Mutating a two-helix minibinder against a Helicobacter pylori relaxase domain

The starting design is a 64-residue minibinder that lays two helices against a relaxase/mobilization nuclease domain-containing protein from Helicobacter pylori.

Target: MLVKFWGIKQGGGDGDGSVNYLLNERVEQGTAKVLKGDANLTKSLLLSLTQKHKACVGCLSFEESNIDKGLKYELMESFENALLTESMQNRYNILWVEHTDKGRLELNFVIPRIDLITQKAFTPYYHSADITRIDIWKDCINLKHNFTNPKDLEKQHNIQQHQTKNPQNKELLATYEKLDKLIQDNLGTL

Starting design: SREELYRRIKNLEEGGREIKEEFKEKIRKISKSEGDFKRQLKEYNLFVEVRVKSAVAKVRRALQ

The two are predicted to dock like this:
């Protein structure tokens, strides 16, 4: 599974254009489906914004043609926590749209760049600040669920060669999960 | 209680330091060079700090 962000390249700034692109004819063809959120609410929020860059748009891109439905919702929640952290819980809007029209699963998201509590702009993803956190999340998820990671040299900036499994990756995953438990144990009732 | 919330902050901060040390030891074992070790350590330290600070901020809001 890969994580992609389109907002930087596509400007992310068009009002409801991102939502229209994700849904339109694909919904009628049965190859796009809203999994989480409300498309009309997300469109309305985007149209109400006055800033130049209105949305953070991206996807979870799989090599697998599909996955278990319950796992989709688990991954969407886990990604939101990794991206936005617990400090933004209940303060943002997100739309999730599934695409299957390319023979591979894509879980697409749209986040209006507004903090719903302060009504100020926020940046869900800023590459230089957030890429490391998202990459660590991605690697842990791929290891935990045995998802295919089609390492793309252009996106990874690595000198290709054989994919060598790091024999310590399971130990890094274990420490990652200890951090999740530490946080859960101290926030679970708030 | 306020005392419980202060305890949760302490647990998060102390546990966060313990998690950073555990990452450091594991990264040391897998790193190919001193430069690779320092780069990975910086990345994982930042990762833990962001997660812990976000959690602490949430507890501090409950104190208000």
């Amino acid at each position: 599974m890969l994580v992609k962000f389109w907002g930087i390249k596509q400007g992310g700034g068009d009002g409801d254009g991102s939502v229209n692109y994700l849904l339109n004819e694909r919904v009628e063809q049965g190859t796009a489906k809203v999994l989480k959120g409300d498309a009309n609410l997300t469109k309305s929020l985007l149209l109400s914004l006055t800033q130049k860059h209105k949305a953070c748009v991206g996807c979870l891109s799989f090599e697998e043609s599909n996955i278990d439905k319950g796992l989709k919702y688990e991954l969407m929640e886990s990604f939101e926590n990794a991206l936005l952290t617990e400090s933004m819980q209940n303060r943002y809007n997100i739309l999730w749209v599934e695409h299957t029209d390319k023979g591979r699963l894509e879980l697409n998201f749209v986040i209006p760049r507004i903090d719903l509590i302060t009504q100020k702009a926020f940046t869900p993803y800023y590459h230089s600040a957030d890429i490391t956190r998202i990459d660590i999340w991605k690697d842990c998820i791929n290891l935990k669920h045995n998802f295919t990671n089609p390492k793309d040299l252009e996106k990874q900036h690595n000198i290709q060669q054989h994919q060598t499994k790091n024999p310590q990756n399971k130990e890094l995953l274990a420490t990652y999960e200890k951090l999740d438990k530490l946080i859960q144990d101290n926030l679970g009732t708030l | 209680s306020r005392e419980e919330l202060y305890r949760r902050i302490k647990n998060l901060e102390e546990g966060g330091r313990e998690i950073k040390e555990e990452f450091k030891e594991k990264i040391r074992k897998i790193s190919k060079s001193e430069g690779d070790f320092k780069r990975q350590l910086k990345e994982y330290n930042l990762f833990v700090e962001v997660r812990v600070k976000s959690a602490v901020a949430k507890v501090r809001r409950a104190l208000q």

Binder helix 1 follows a target helix, setting L12, I19 and F23 against the stretch from L172 to N186. On binder helix 2, Y44 and F47 cover target I136, while R51 forms salt bridges with target E86 and D180. Throughout, residues numbered above 64 belong to the target. Nothing here has been made or assayed: structures and binding effects are all predictions. Each trial mutates the current lead, initially the starting design.

1. Q: What do L12→I, V50→E and V59→F do together?

A: The variant is predicted to bind much worse. In the lead, L12 nestles among target L182, I183 and N186, V50 touches R133, and V59 touches L190. The variant has no reliable placement, so its contacts cannot show whether altered branching, charge or bulk is responsible.

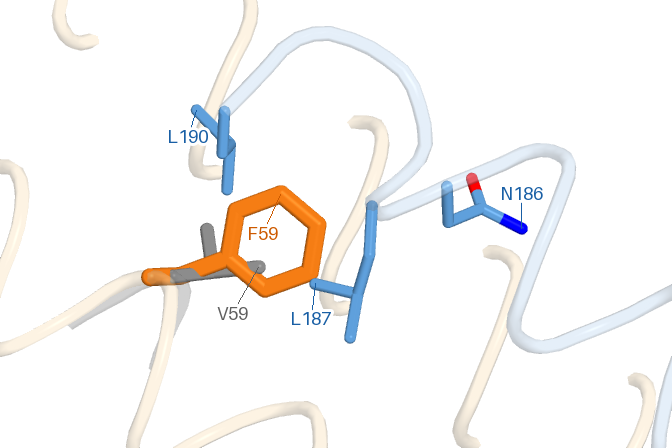
V59→F overlaid on the lead's pose near target N186, L187 and L190, with the old side chain gray, the new one orange and target residues blue. The close-ups each come from a single predicted structure, whose polar contacts are dashed; the description keeps to bonds found in a majority of the models.

2. Q: How does the binder respond to R8→E and R61→E?

A: Predicted affinity rises, and both mutations carry forward. On helix 2, R61 sits near target R91, positive against positive; E61 makes a salt bridge there instead. That plausibly outweighs the hydrogen bonds both arginines give up, though neither mutation is tried alone. On helix 1, E8 still rests against target N186.

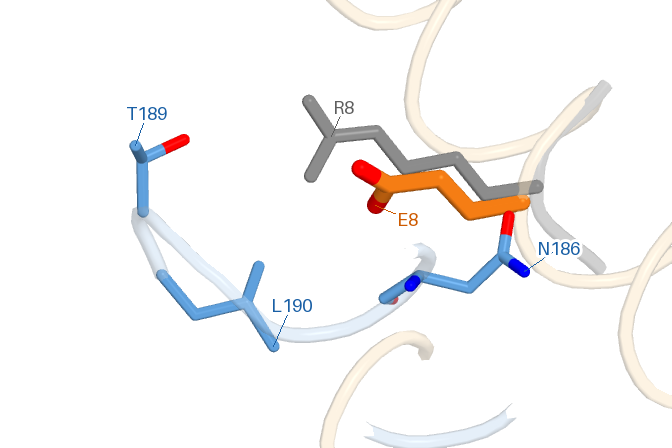
R8→E beside target N186, T189 and L190.

3. Q: What follows from Y44→H and V50→T, both on helix 2?

A: Predicted affinity falls steeply. The lead's Y44 lies against target I136 and its V50 against R133. Both replacements are more polar and may cover these neighbors less well, but the model cannot place the variant with confidence.

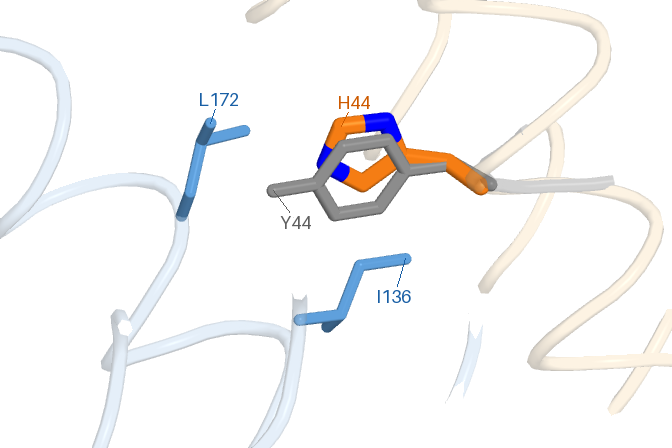
Y44→H overlaid on the lead's pose near target I136 and L172.

4. Q: And if F23→L accompanies Y44→H and V50→T?

A: This too is predicted to bind much worse than the lead. L23 keeps target T175 and Y176 but loses L172. H44 hydrogen-bonds to Y176, and T50 moves from R133 to N81 and T85. Elsewhere, binder F47 leaves L179 and R51 loses its bridge to E86, losses the new bond apparently cannot offset.

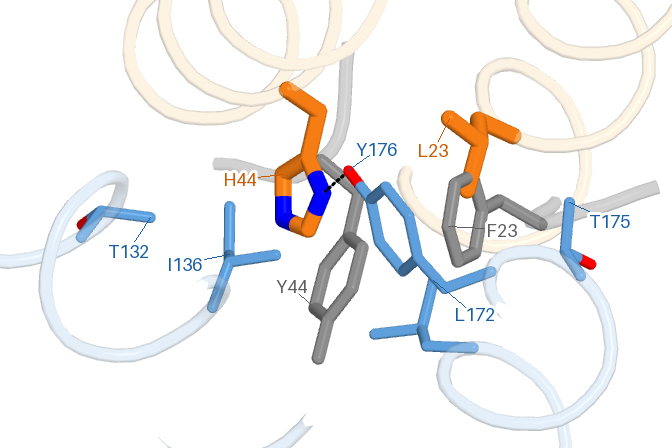
Y44→H and F23→L among target I136, L172, T175 and Y176.

5. Q: What comes of K26→H, V52→Y and V59→L?

A: Predicted binding weakens sharply. The lead's K26 hydrogen-bonds to target T175 and the backbone of E171, which a shorter histidine might not reach. V52 and V59 only graze the target. With no dependable pose for the variant, the cause stays open.

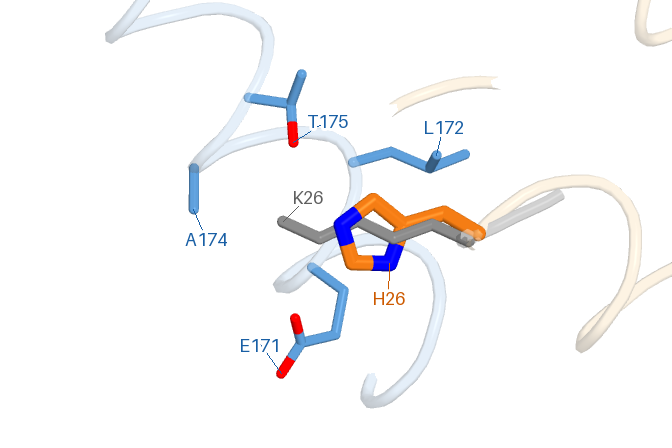
K26→H overlaid on the lead's pose near target E171, L172 and T175.

6. Q: Where do E8→H, I19→Q and V50→Q take the design?

A: It is predicted to bind far worse, and its position is uncertain. In the lead, E8 touches target N186, V50 touches R133, and I19 fits against T175, K178 and L179. Putting a polar amide on that largely greasy patch may be costly, though this is not isolated.

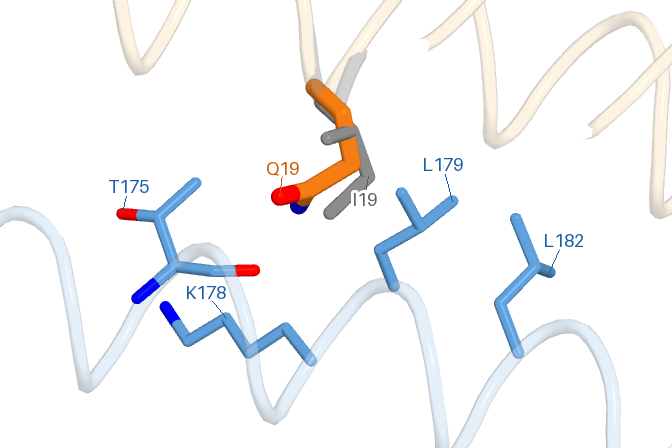
I19→Q overlaid on the lead's pose near target T175, K178, L179 and L182.

7. Q: What is the effect of E8→I, F23→L and Y44→H?

A: Predicted affinity drops a long way. I8 stays against target N186, but the binder shifts: L23 loses L172, and H44 trades I136 for a hydrogen bond to Y176. The F47 contact with L179 and the R51 bridge to E86 disappear again. Y44→H, shared with trials 3 and 4, is a reasonable suspect.

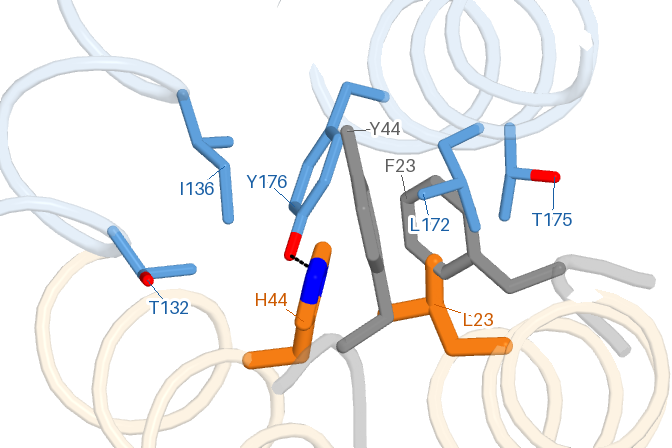
F23→L and Y44→H among target I136, L172, T175 and Y176.

8. Q: How does the design fare with L12→D, R51→W and S54→L?

A: It is predicted to bind much worse, without a trustworthy pose. Each mutation could hurt. D12 puts a charge where leucine meets target L182 and I183, W51 cannot form arginine's salt bridges, and L54 lacks the hydroxyl with which serine can hydrogen-bond around T85.

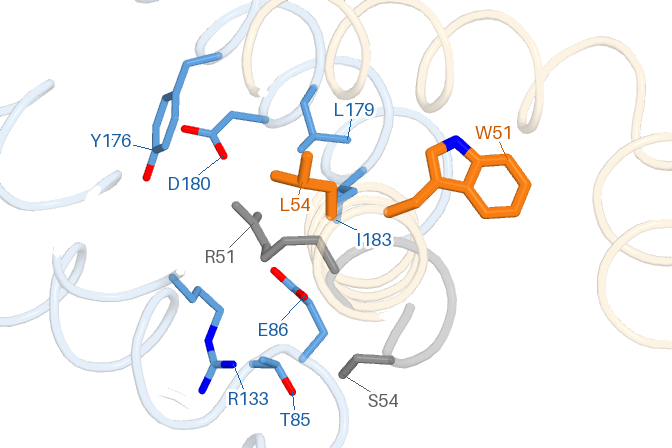
R51→W and S54→L overlaid on the lead's pose near target T85, E86, D180 and I183.

9. Q: What about I19→V, V50→I and K58→R?

A: Predicted affinity falls. The shorter V19 retains target K178 and L179 but loses T175, and neighboring binder E22 lies less closely against K178. I50 only brushes R133, while R58 keeps L187 and adds E86. Thinner packing along helix 1 may explain the decline.

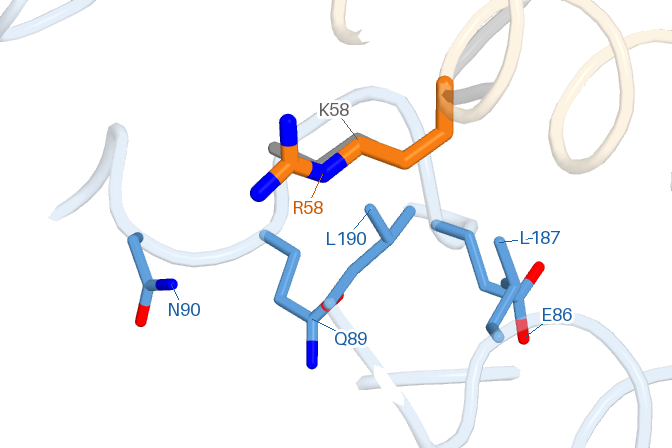
K58→R near target E86, Q89 and L187.

10. Q: What happens with I27→K, V50→P and R51→V?

A: A large fall in affinity is predicted, and no convincing pose emerges. The lead's I27 only skims target L172. Proline at 50 probably disrupts helix 2, and valine at 51 cannot pair with target E86 or D180, but their effects cannot be separated.

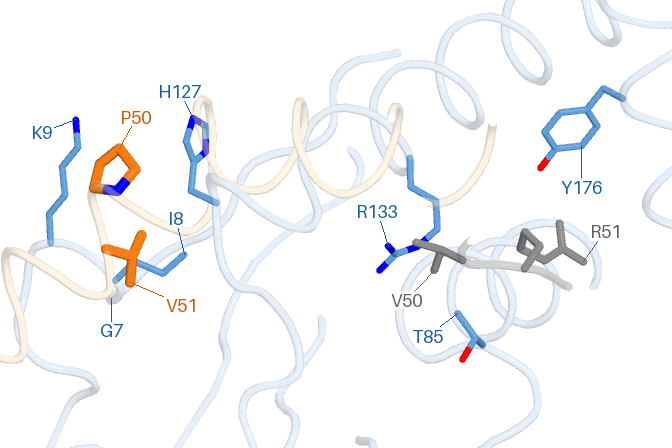
R51→V and V50→P overlaid on the lead's pose near target T85, R133 and Y176.

11. Q: What results from E8→A, F23→L and E43→V?

A: The variant is predicted to bind better, and becomes the current lead. Where E43 touches target T132, V43 settles among A82, R133, I136 and W137 as the binder shifts. Binder R39 gains a hydrogen bond to the L83 backbone. A8 keeps N186, and L23 loses L172. Since F23→L also appears in weaker variants, nonpolar burial at 43 is the likelier, unproven, explanation.

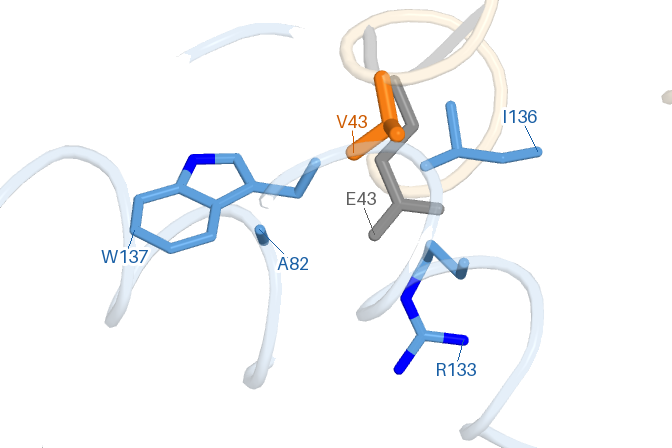
E43→V among target A82, R133, I136 and W137, with the old binder overlaid on the new pose.

12. Q: What changes with R17→E, V50→T and S54→Q?

A: Predicted affinity rises, and all three mutations are kept. In the shifted pose, V50 faces target L143 and K144; T50 adds C140. S54 has no steady partner, whereas the longer Q54 hydrogen-bonds to the L143 backbone, a plausible source of the gain. Position 17 makes no lasting contact either way. V50→T also appears in trials 3 and 4, so its value may depend on pose and accompanying mutations.

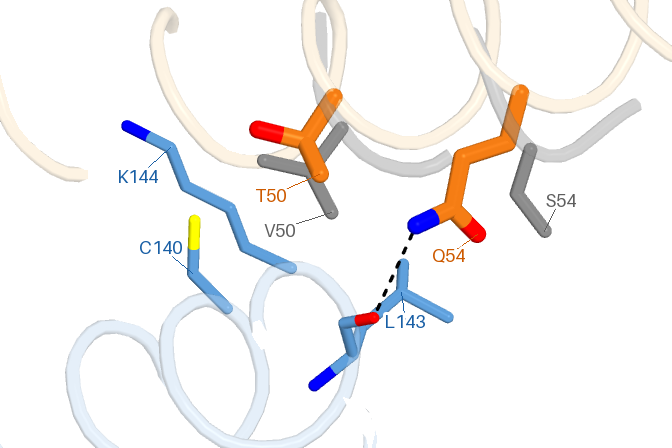
V50→T and S54→Q beside target C140, L143 and K144.

13. Q: How do L5→F and L23→E, both on helix 1, play out?

A: Much weaker binding is predicted. Position 5 grazes target L190 with either side chain. E23 abandons leucine's contacts with L172, T175 and Y176 for a salt bridge to K178. The binder moves, and N11 loses its hydrogen bond to N186. The new ion pair seems a poor trade for nonpolar packing.

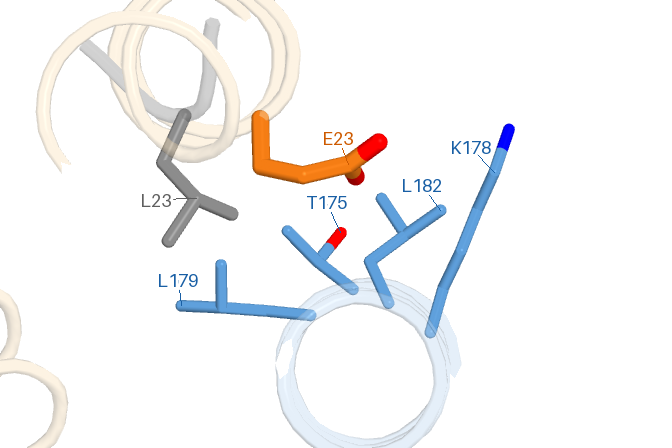
L23→E near target T175, K178 and L179, with the old binder overlaid on the new pose.

14. Q: What is the outcome of I30→V, F47→W and A55→M?

A: Predicted affinity falls sharply. V30 largely withdraws from target Q168. W47 keeps I136, C140 and Y176 but loses D139, and M55 has the same partners as alanine, I183 and L187. Binder L23 loses L172 and Y176, suggesting that added bulk on helix 2 may unseat helix 1.

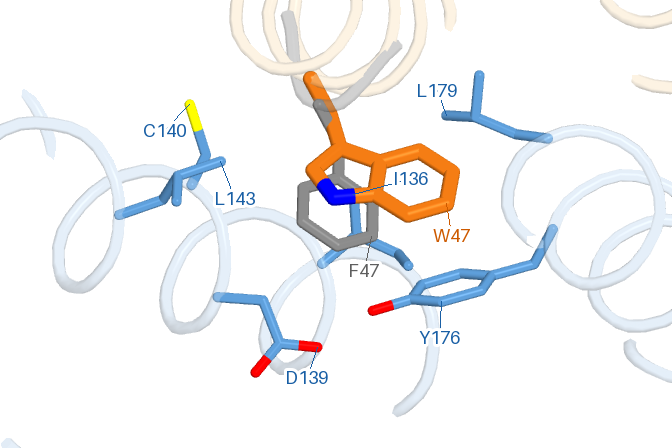
F47→W among target I136, D139, C140 and Y176.

15. Q: How does the lead take E22→T, L46→V and A55→W?

A: The result is predicted to bind far worse. T22 still touches target T175 but cannot form glutamate's salt bridge with K178. V46 pulls back from C140, and W55 finds no partners beyond I183 and L187. Binder K26 also loses its hydrogen bonds, so several losses may add up.

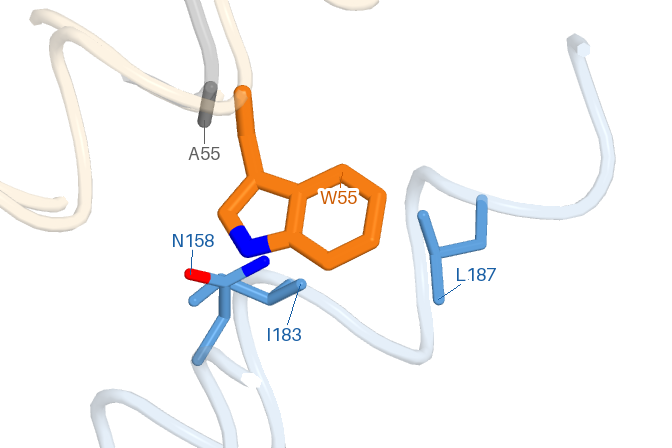
A55→W near target N158, I183 and L187.

16. Q: What do N11→W and R51→H bring?

A: A steep drop in predicted affinity. W11 touches target N186 without asparagine's hydrogen bond. R51 stretches along L143, L179 and I183 and pairs with D180; the shorter, mostly neutral H51 keeps only L143. Both reach and charge probably matter here.

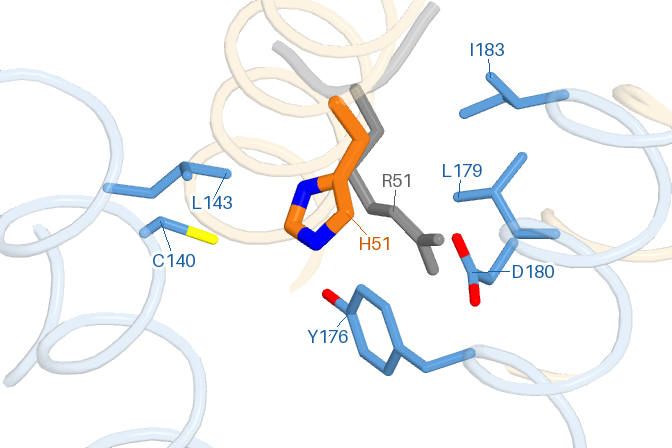
R51→H near target L143, L179, D180 and I183.

The best design comes from trial 12 and is predicted to bind much better than the start. Its net mutations are R8→A, R17→E, F23→L, E43→V, V50→T, S54→Q and R61→E.

Final design: SREELYRAIKNLEEGGEEIKEELKEKIRKISKSEGDFKRQLKVYNLFVETRVKQAVAKVREALQ

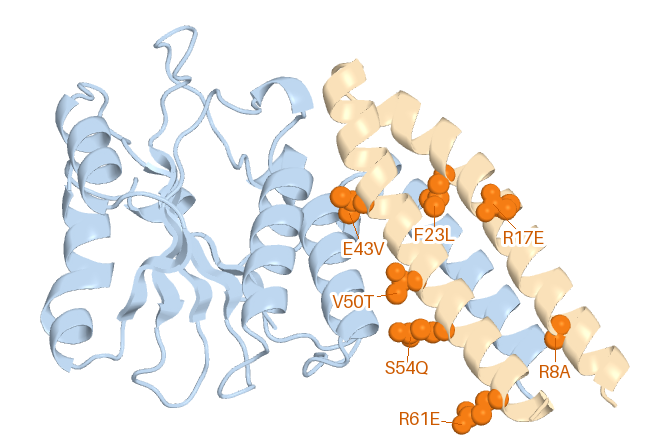
The final complex, with the target pale blue, the binder pale orange and side chains differing from the start as orange spheres.

The predictions favor a nonpolar face on binder helix 1, with L12, I19 and L23 covering the target from L172 to I183. Polar partners flank it: N11 for target N186, E22 for K178, and K26 for E171 and T175. On helix 2, they favor valine at 43 near target I136 and W137, aromatic Y44 and F47 around I136 and Y176, a long, positive R51 for D180, and Q54 reaching the L143 backbone. E61 pairs with target R91 only before the pose shifts.

Because mutations come in groups, the cautions are inferences. The predictions disfavor polar or charged residues at binder positions 12, 19 and 23, histidine at 44, proline within helix 2, replacing R51, and extra bulk at 47 or 55.